The feature that sets this site apart is an arginine in a target strand, covered by a large aromatic side chain from a loop of the binder. The target is phosphoribosyl-dephospho-CoA transferase from Alphaproteobacteria; the binder is a helical minibinder of 94 residues. Nothing described here was made or assayed: the structures and the effects on binding are all computed predictions.

Target sequence: MPDALGRHQMVRVAPAAWRTLLMRRPEYDGLPYVADWAERNWPLVVRRPAGGEAGIPMGLPLPPAQGKRRLSFVLEASALRAIAPPPRLAEAAPAASPEWQPTLRRLLDLDPEVRTFGSLAWQHLTGLPYLSPTSDIDLLWRLDGAPEALLAGLSTIASEAPMRIDGECLGAGGMAVQWRELAEGMPEILAKDARGVSLVARSDFLAGAGC

Starting binder sequence: HKKKLSKKQKEKLRNLLWVLSDDDDNWGVTDDEFQEGLEEFLENLDEDNKEIKKILKELIKEMADGVDKDEIKDKLDPDQKRKFMKKIVKFLEQ

Predicted complex (target, then binder):
Amino acid sequence: MPDALGRHQMVRVAPAAWRTLLMRRPEYDGLPYVADWAERNWPLVVRRPAGGEAGIPMGLPLPPAQGKRRLSFVLEASALRAIAPPPRLAEAAPAASPEWQPTLRRLLDLDPEVRTFGSLAWQHLTGLPYLSPTSDIDLLWRLDGAPEALLAGLSTIASEAPMRIDGECLGAGGMAVQWRELAEGMPEILAKDARGVSLVARSDFLAGAGC
Amino acid sequence: HKKKLSKKQKEKLRNLLWVLSDDDDNWGVTDDEFQEGLEEFLENLDEDNKEIKKILKELIKEMADGVDKDEIKDKLDPDQKRKFMKKIVKFLEQ
Repeated sequence: MPDALGRHQMVRVAPAAWRTLLMRRPEYDGLPYVADWAERNWPLVVRRPAGGEAGIPMGLPLPPAQGKRRLSFVLEASALRAIAPPPRLAEAAPAASPEWQPTLRRLLDLDPEVRTFGSLAWQHLTGLPYLSPTSDIDLLWRLDGAPEALLAGLSTIASEAPMRIDGECLGAGGMAVQWRELAEGMPEILAKDARGVSLVARSDFLAGAGC
Repeated sequence: HKKKLSKKQKEKLRNLLWVLSDDDDNWGVTDDEFQEGLEEFLENLDEDNKEIKKILKELIKEMADGVDKDEIKDKLDPDQKRKFMKKIVKFLEQ
């Protein structure tokens, strides 16, 4: 597996490789958007592997109008054309509704480098309607030496926002913790990494992140 | 004596844990596997967890009636999800 492939990473596949993948998945025939997905240069996302899969586990979430379907693929490393992190919020923000824009500005003022995944990211990347009036925003922060200022700012913004603000703070080794776990100050917090979900000391996570 | 969880029982709990953790990480887990996770979680709870057991029984019944894992997940508020996940992690660590 390529070293750059972790949680939330996105990949693009050459159209010829995509057509070969789809020939192996006749159950996906006739689904909207899927046949042209690679030709439109739309990405797939890294997903949790299922048992016994050989290759790179990738997913394709269809828009909610298609029943929140999540299509699964397994790729050969040779099929990958590009690997990228999820988009920056600054790049994705124009895809969000006008009602979100003041909150998005505040989030960008707090951390200009923040990235987004989930519905906003997919709407930005595809132009398809992934966002609904009840959608959350999903954000990805990389912690630095001042996490308490970030967390306090997030708490204030979230209390005034028209949508639920979800997201993860990244620490050492690709370990991630939901921002509310950190903001609440609980001494034991849920963390995710490549091996799964575990409980870790809040102080240990922050120290590992350089805080 | 304490009951040790089998490899298969732990796998059921890991599937449940993965789905509860957020929407992006529920790939590769079927509705049946999620329901088996709920059932396994219920089996491991002691008598001190009566309220959690009641919630799990209701969710399992809804899945038997055709409610999918995404709808079930949306019925749990964030505090309930965290509480469930922390207990599941502790079972897996024993």

That arginine is the target's R70. In the starting model, binder W27 covered it along with R47, G59, L60, P61 and L71, and binder D70 formed a salt bridge with it. Beside this patch, binder helix 1 used N15, L17, W18 and S21 against the target's R48, V197, G196 and K192, while the loop acids D22 and D25 paired with R7 and K192. Helix 5 of the binder lay along a second region, where R82, K86 and K90 met the acidic E181, E184 and E188, and M85 and V89 met L190, V197, S198 and L199.

## Variant 1: positions 25, 82 and 86

The replacements were D to E at position 25, R to E at position 82 and K to Y at position 86. In the parent, D25 paired with the target's R7 and K192, R82 with E181 and E184, and K86 with E181 while also touching L190 and L199.

This variant was predicted to bind much worse, and the parent stayed. E25 kept only R7, Y86 kept only L199, and E82 sat near E181 and E184 with the same charge as both. That repulsion probably contributed, though the three replacements were not separated.

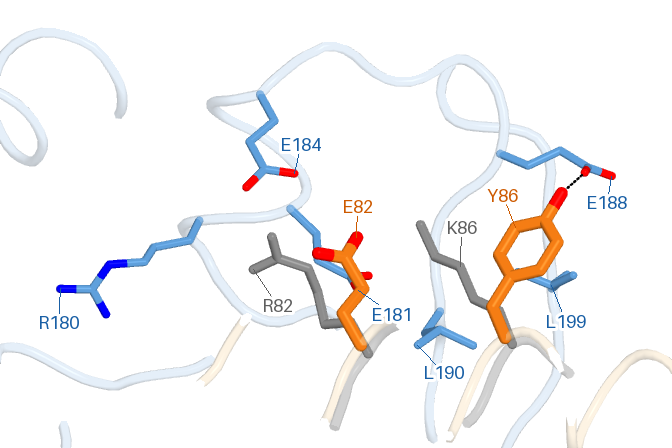
Close-up of R to E at position 82 and K to Y at position 86, with the old side chains gray, the new ones orange and target residues R180, E181, E184, E188, L190 and L199 blue. These views use one predicted model apiece and draw its polar contacts as dashes; the text counts only contacts that most of the models share.

## Variant 2: positions 21, 70 and 86

Here S became N at position 21, D became V at position 70 and K became N at position 86. S21 had hydrogen-bonded to the target's K192, D70 had bridged to R70, and K86 had served E181, L190 and L199.

A large predicted loss followed, so the parent was unchanged. The model gave no reliable placement for the new side chains. V70 and N86 both lack the charge needed for the old salt bridges, which may be part of the reason.

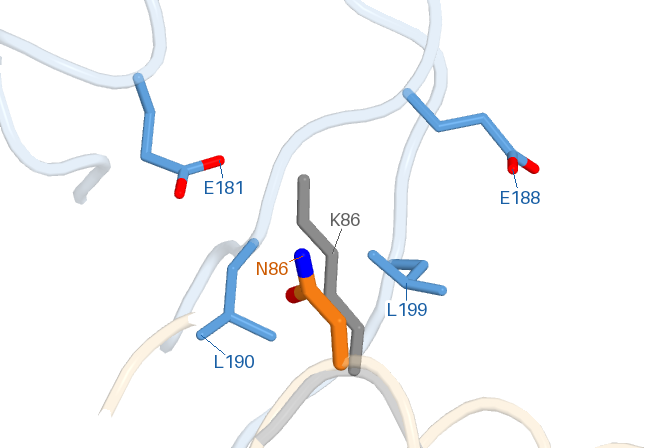
Close-up of K to N at position 86, with target residues E181, E188, L190 and L199.

## Variant 3: positions 18, 27 and 75

The replacements were W to M at position 18, W to P at position 27 and K to D at position 75. W18 had rested on the target's R48 and G196, W27 had covered the R70 patch, and K75 had touched nothing on the target.

The set was predicted to be neutral, and the parent was kept. M18 held R48 and G196, but P27 retained only a marginal touch on R70. The whole binder shifted in the model, bringing D22 to R48, D25 to P61 and D79 to R164; these new contacts may have offset the lost aromatic surface.

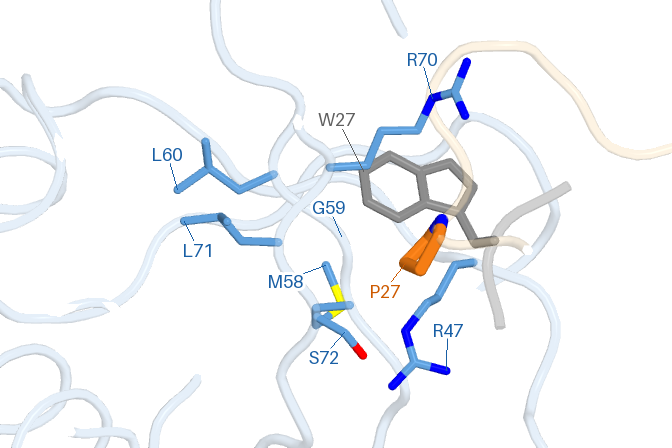
Close-up of W to P at position 27, with target residues R47, M58, G59, L60, R70, L71 and S72.

## Variant 4: positions 18, 21 and 29

W to N at position 18, S to A at position 21 and V to T at position 29 were made together. W18 had touched the target's R48 and G196, S21 had hydrogen-bonded to K192, and V29 had lightly brushed R48.

Again the predicted effect was neutral, with no change of parent. N18 made only slight contact with R48, T29 made none, and A21 still reached K192 through its backbone. N15 lost its hydrogen bond to R48 while D25 moved against that arginine. The surviving backbone bond may have softened the loss of the serine hydroxyl.

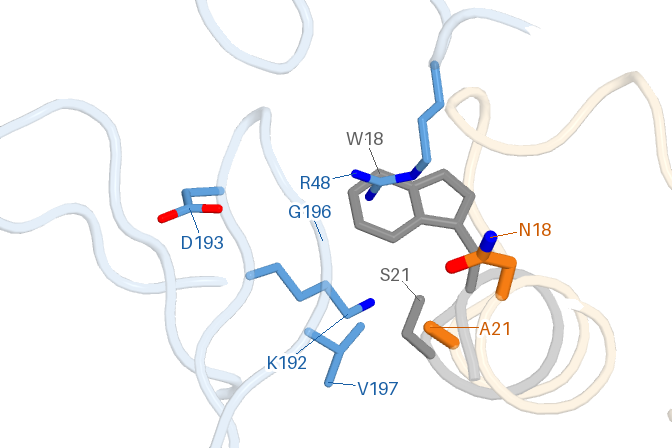
Close-up of W to N at position 18 and S to A at position 21, with target residues R48, K192, D193, G196 and V197.

## Variant 5: positions 23, 27 and 91

This variant combined D to G at position 23, W to F at position 27 and F to V at position 91. D23 had grazed the target's R70, W27 had covered the surrounding patch, and F91 had no target contact.

It was predicted to bind better and became the new parent, carrying G23, F27 and V91. F27 kept every contact of the tryptophan and added V45. Nearby, W18 reached K192, D24 hydrogen-bonded to the backbone of G118, and the backbone of N26 bonded to R70. A smaller aromatic ring may suit this patch, but the gain belongs to the trio.

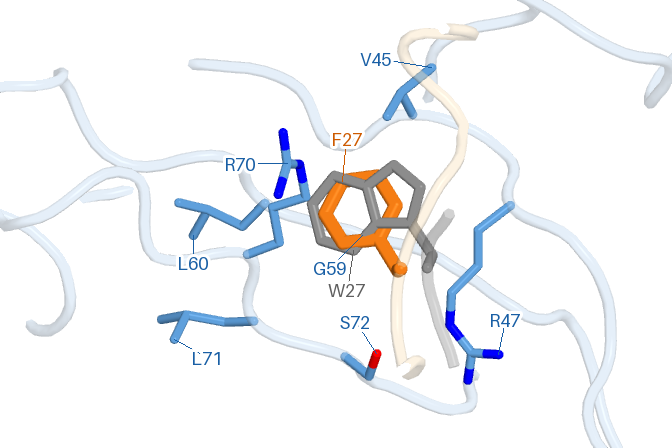
Close-up of W to F at position 27, with target residues V45, R47, G59, L60, R70, L71 and S72.

## Variant 6: position 27

A single replacement, F to P at position 27, was tested in the new parent, where F27 lay against the target's V45, R47, G59, L60, P61, R70 and L71.

Binding was predicted to be greatly impaired, and the parent stood. P27 made only faint contact with R47, and R70 lost both its salt bridge with D70 and its bond from the backbone of N26. Loss of the aromatic ring is the likely cause in this parent. Proline had been tolerated in variant 3, but there the binder had shifted.

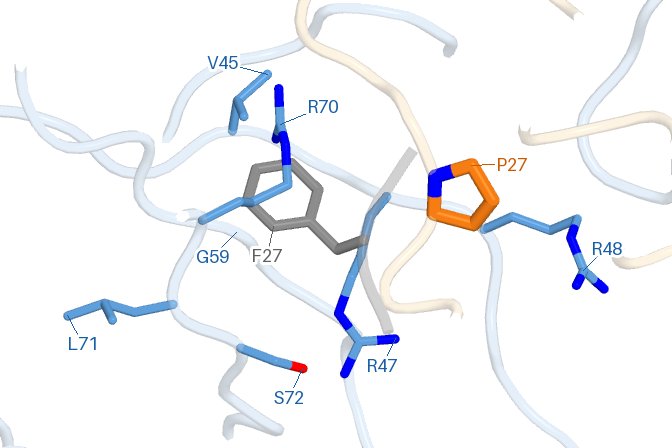
Close-up of F to P at position 27, with target residues V45, R47, R48, G59, R70, L71 and S72.

## Variant 7: positions 15, 27 and 82

N became I at position 15, F became L at position 27 and R became F at position 82. N15 had hydrogen-bonded to the target's R48, F27 had filled the R70 patch, and R82 had bridged to E181 and E184 while touching L190.

The variant ranked far lower in the predictions and was not kept. I15 scarcely met R48, L27 held only R47, G59 and R70, and F82 still touched E181 and L190 but without charge pairing. Uncharged F82 could not replace those salt bridges, a plausible share of the loss.

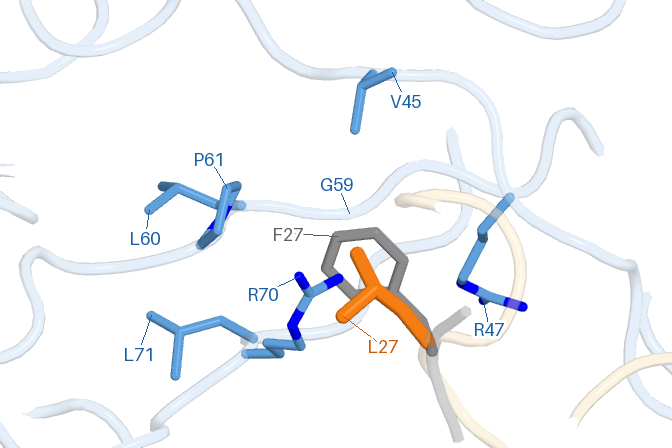
Close-up of F to L at position 27, with target residues V45, R47, G59, L60, P61, R70 and L71.

## Variant 8: positions 24, 25 and 85

The replacements were D to T at position 24, D to N at position 25 and M to A at position 85. D24 had touched the target's F117 and bonded to the backbone of G118, D25 had paired with R7 and K192, and M85 had met L190.

Together they were predicted to be neutral, so the parent remained. T24 bonded to R70 through its backbone, N25 moved onto R47, and A85 still met L190. D22 took up the salt bridge with R7, which may have compensated in part for the charge lost at position 25.

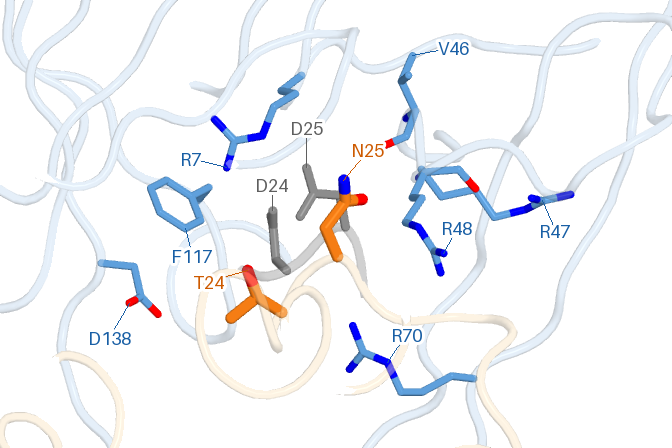
Close-up of D to T at position 24 and D to N at position 25, with target residues R7, V46, R47, R48, R70, F117 and D138.

## Variant 9: positions 17, 27 and 82

L to I at position 17, F to S at position 27 and R to W at position 82 came as a set. L17 had touched the target's V197, F27 had covered the R70 patch, and R82 had paired with E181 and E184.

The set was predicted to be strongly deleterious, and the parent held. None of the three new side chains was placed reliably. Serine is small and polar where a ring had been, and tryptophan carries no charge for the two glutamates; either could have contributed.

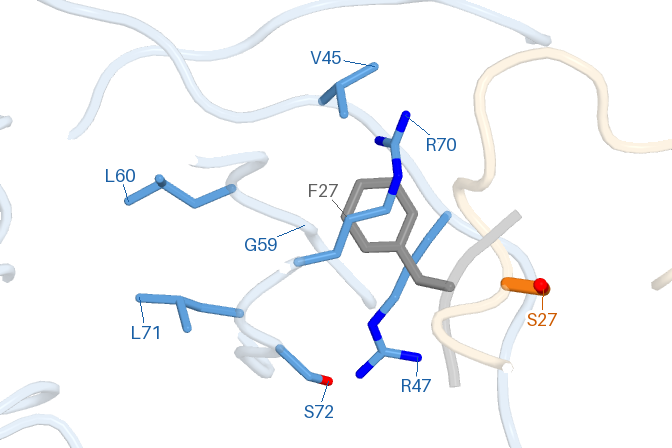
Close-up of F to S at position 27, with target residues V45, R47, G59, L60, R70, L71 and S72.

## Variant 10: positions 25, 27 and 70

D to W at position 25, F to Y at position 27 and D to Y at position 70 were combined. D25 had paired with the target's R7 and K192, F27 had filled the aromatic patch, and D70 had bridged to R70.

This variant was predicted to bind worse, and the parent was retained. W25 only skimmed R70, Y70 met nothing, and Y27 kept R47, G59, L60, P61 and R70 but lost V45 and L71. The binder also shifted. Removing two acids that faced basic residues probably hurt, though Y27 was not tested alone.

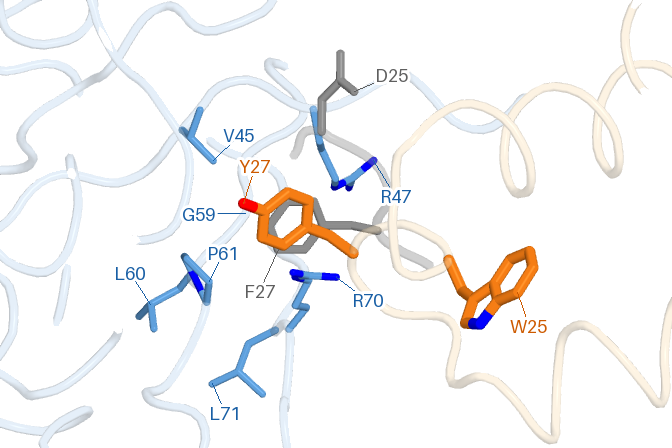
Close-up of D to W at position 25 and F to Y at position 27, with target residues V45, R47, G59, L60, P61, R70 and L71.

## Variant 11: positions 17, 23 and 24

The replacements were L to R at position 17, G to Y at position 23 and D to Y at position 24. L17 had touched the target's V197, G23 had no lasting contact, and D24 had met F117 and the backbone of G118.

A large predicted loss resulted, leaving the parent in place. The model could not settle the new side chains. Charged R17 is a poor match for V197, and two bulky tyrosines may have crowded the loop, but no single replacement can be blamed.

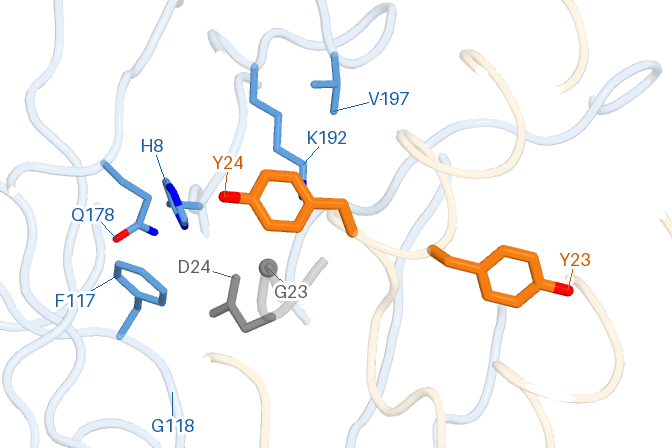
Close-up of D to Y at position 24 and G to Y at position 23, laid onto the earlier design's pose, with target residues H8, F117, G118, Q178, K192 and V197.

## Variant 12: positions 28, 85 and 90

G became A at position 28, M became Y at position 85 and K became R at position 90. G28 had grazed the target's S72, M85 had met L190, and K90 had bridged to E188 and touched L199.

The combination was predicted to bind far worse, and the parent was unchanged. Y85 and R90 kept their partners, while A28 lay lightly near R47, R48 and A50. In the loop, D24 lost F117 and G118, and D25 lost K192. The contacts do not show which replacement caused this.

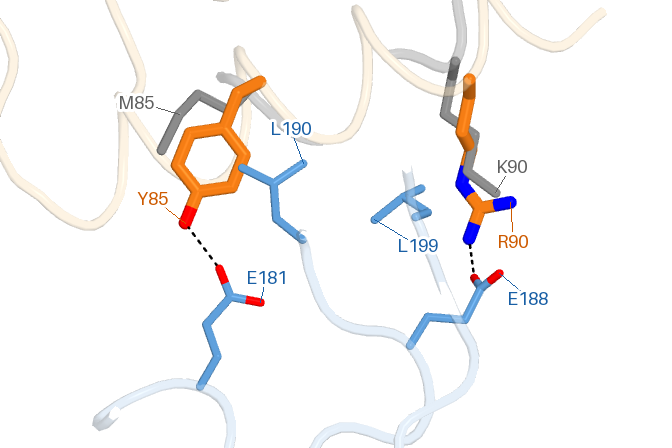
Close-up of K to R at position 90 and M to Y at position 85, with target residues E181, E188, L190 and L199.

## Variant 13: position 24

D to K at position 24 was made alone. D24 had touched the target's F117 and hydrogen-bonded to the backbone of G118.

The replacement was predicted to improve binding, and K24 joined G23, F27 and V91 in the new parent. K24 stayed against F117 and formed salt bridges with D136 and D138. The likely reason is charge: a lysine suits two aspartates better than another acid does. The gain came even though D70 lost its bridge to R70 and F27 its contact with L71.

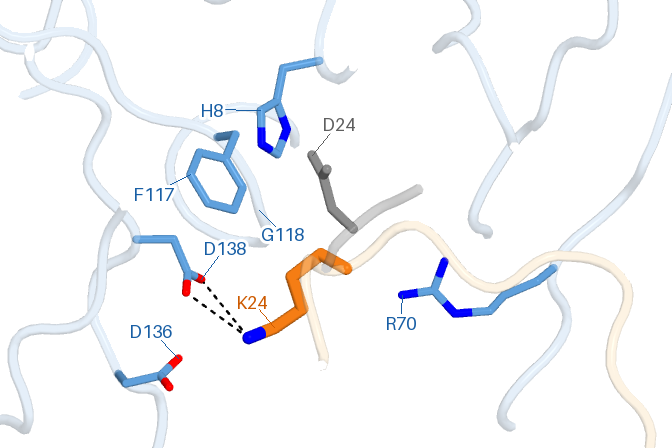
Close-up of D to K at position 24, with target residues H8, R70, F117, G118, D136 and D138.

## Variant 14: positions 15, 36 and 75

N to E at position 15, E to Q at position 36 and K to D at position 75 were tried together. N15 had hydrogen-bonded to the target's R48; E36 and K75 had touched nothing there.

The variant ranked lower in the predictions, and the parent stayed. E15 made no steady contact despite its charge, and D22 bridged to R48 instead. W18 and S21 lost their packing against K192, and K24 its contact with F117. The lost hydrogen bond at position 15 may matter, but the set leaves that open.

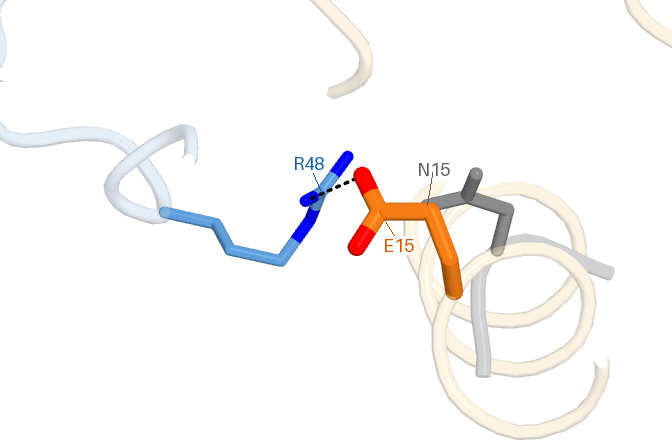
Close-up of N to E at position 15, with target residue R48.

## Variant 15: positions 25, 35 and 36

The replacements were D to N at position 25, Q to I at position 35 and E to Q at position 36. D25 had paired with the target's R7 and K192, while Q35 and E36 had no target contact.

Binding was predicted to be much worse, so the parent was kept. N25 only grazed R7, V46, R47 and R70, and N15 lost its bond to R48. Neutral asparagine cannot form the old salt bridges, a probable factor; yet N25 was tolerated in variant 8, so its own cost is uncertain.

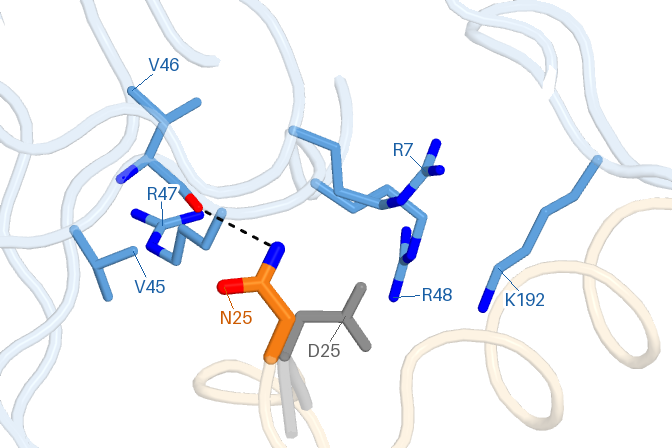
Close-up of D to N at position 25, with target residues R7, V45, V46, R47, R48 and K192.

## Variant 16: positions 18, 27 and 78

W to M at position 18, F to L at position 27 and P to I at position 78 formed this set. W18 had touched the target's R48, K192 and G196, F27 had filled its patch, and P78 had lightly met R164.

The predicted loss was large, and the parent did not change. I78 made firmer contact with R164, but M18 only brushed P49 and L27 held just R47 and S72. Losing two aromatic rings from the same region is the likeliest reason, with their shares unknown.

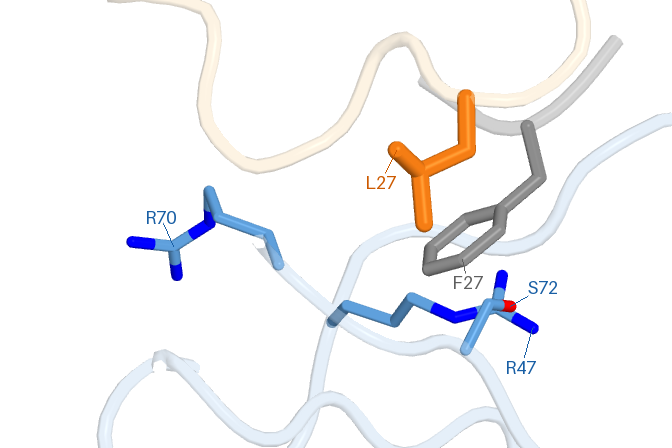
Close-up of F to L at position 27, with the old binder laid onto the new pose and target residues R47, R70 and S72.

## Variant 17: position 18

W to V at position 18 was tested alone. W18 had spanned the target's R48, K192 and G196.

It was predicted to be strongly deleterious, and the parent remained. V18 kept only R48, and D25 lost its salt bridge with K192. Valine is probably too small to cover what tryptophan did. The near-neutral M18 and N18 sets belonged to the starting design, in which W18 had not yet reached K192.

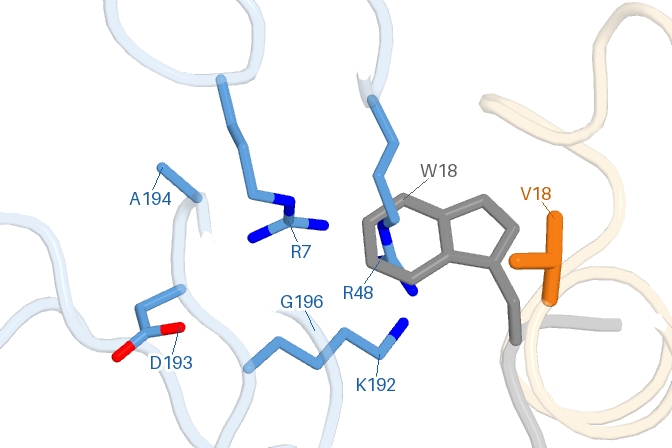
Close-up of W to V at position 18, with target residues R7, R48, K192, D193, A194 and G196.

## Variant 18: position 23

G to E at position 23 was also a single replacement. G23 had lain close to the target's R7, H8, F117, E168 and K192 without firm contact.

This variant was predicted to bind worse, and the parent stood. E23 bonded to R70 through its backbone, N26 also bonded to R70, and D22 bridged to R7 while sitting near the like-charged E168. The contact changes look mostly favorable and do not explain the loss.

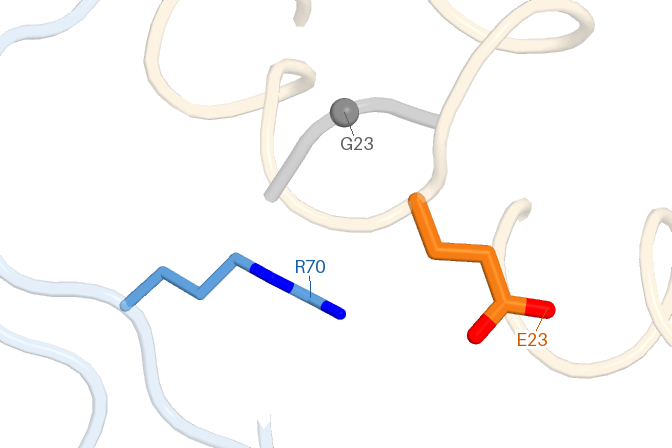
Close-up of G to E at position 23, with the old binder laid onto the new pose and target residue R70.

The highest-ranked design was therefore variant 13, with G23, K24, F27 and V91, and a large predicted gain over the start.

Final binder sequence: HKKKLSKKQKEKLRNLLWVLSDGKDNFGVTDDEFQEGLEEFLENLDEDNKEIKKILKELIKEMADGVDKDEIKDKLDPDQKRKFMKKIVKVLEQ

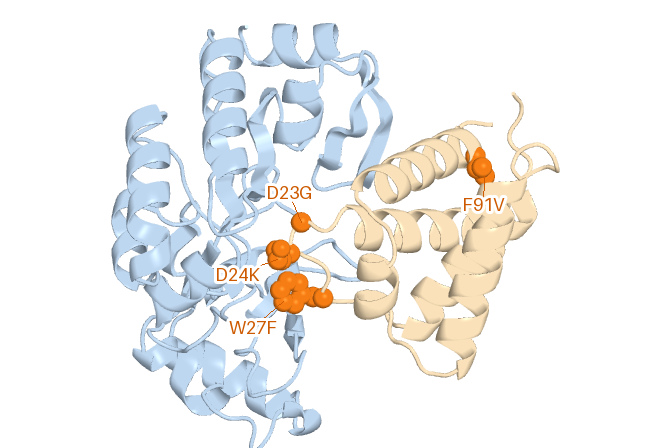
The whole final complex, with the target pale blue, the binder pale orange and the side chains that differ from the start shown as orange spheres.

## What this target wants from a binder

The predictions favor an aromatic side chain at position 27, against the target's R47, G59, L60, P61 and R70. Phenylalanine is the best supported; proline alone was costly in its place, and the sets with leucine, serine or tyrosine also ranked lower. At position 18, tryptophan is favored once it reaches K192 as well as R48 and G196.

Position 24 calls for a positive charge facing D136 and D138, the clearest lesson because lysine was tested alone. Next to it, glycine at position 23 is preferred to glutamate, for reasons the contacts leave unclear. An acid at position 25 suits R7 and K192, though asparagine was tolerated in one set.

On helix 5, basic residues at positions 82, 86 and 90 match E181, E184 and E188. Acidic or uncharged replacements at 82, and uncharged ones at 86, appeared only in sets that lost heavily, so their separate costs are unknown. A hydrophobic residue at position 85 meets L190, and alanine there was tolerated in one set. On helix 1, L17 against V197 and N15 against R48 are worth keeping, again on evidence from combined replacements. The D70 bridge to R70 seems less essential, since the best design lost it.

The predictions advise against placing acids beside the glutamates of the target, or trading the rings at positions 18 and 27 for small side chains.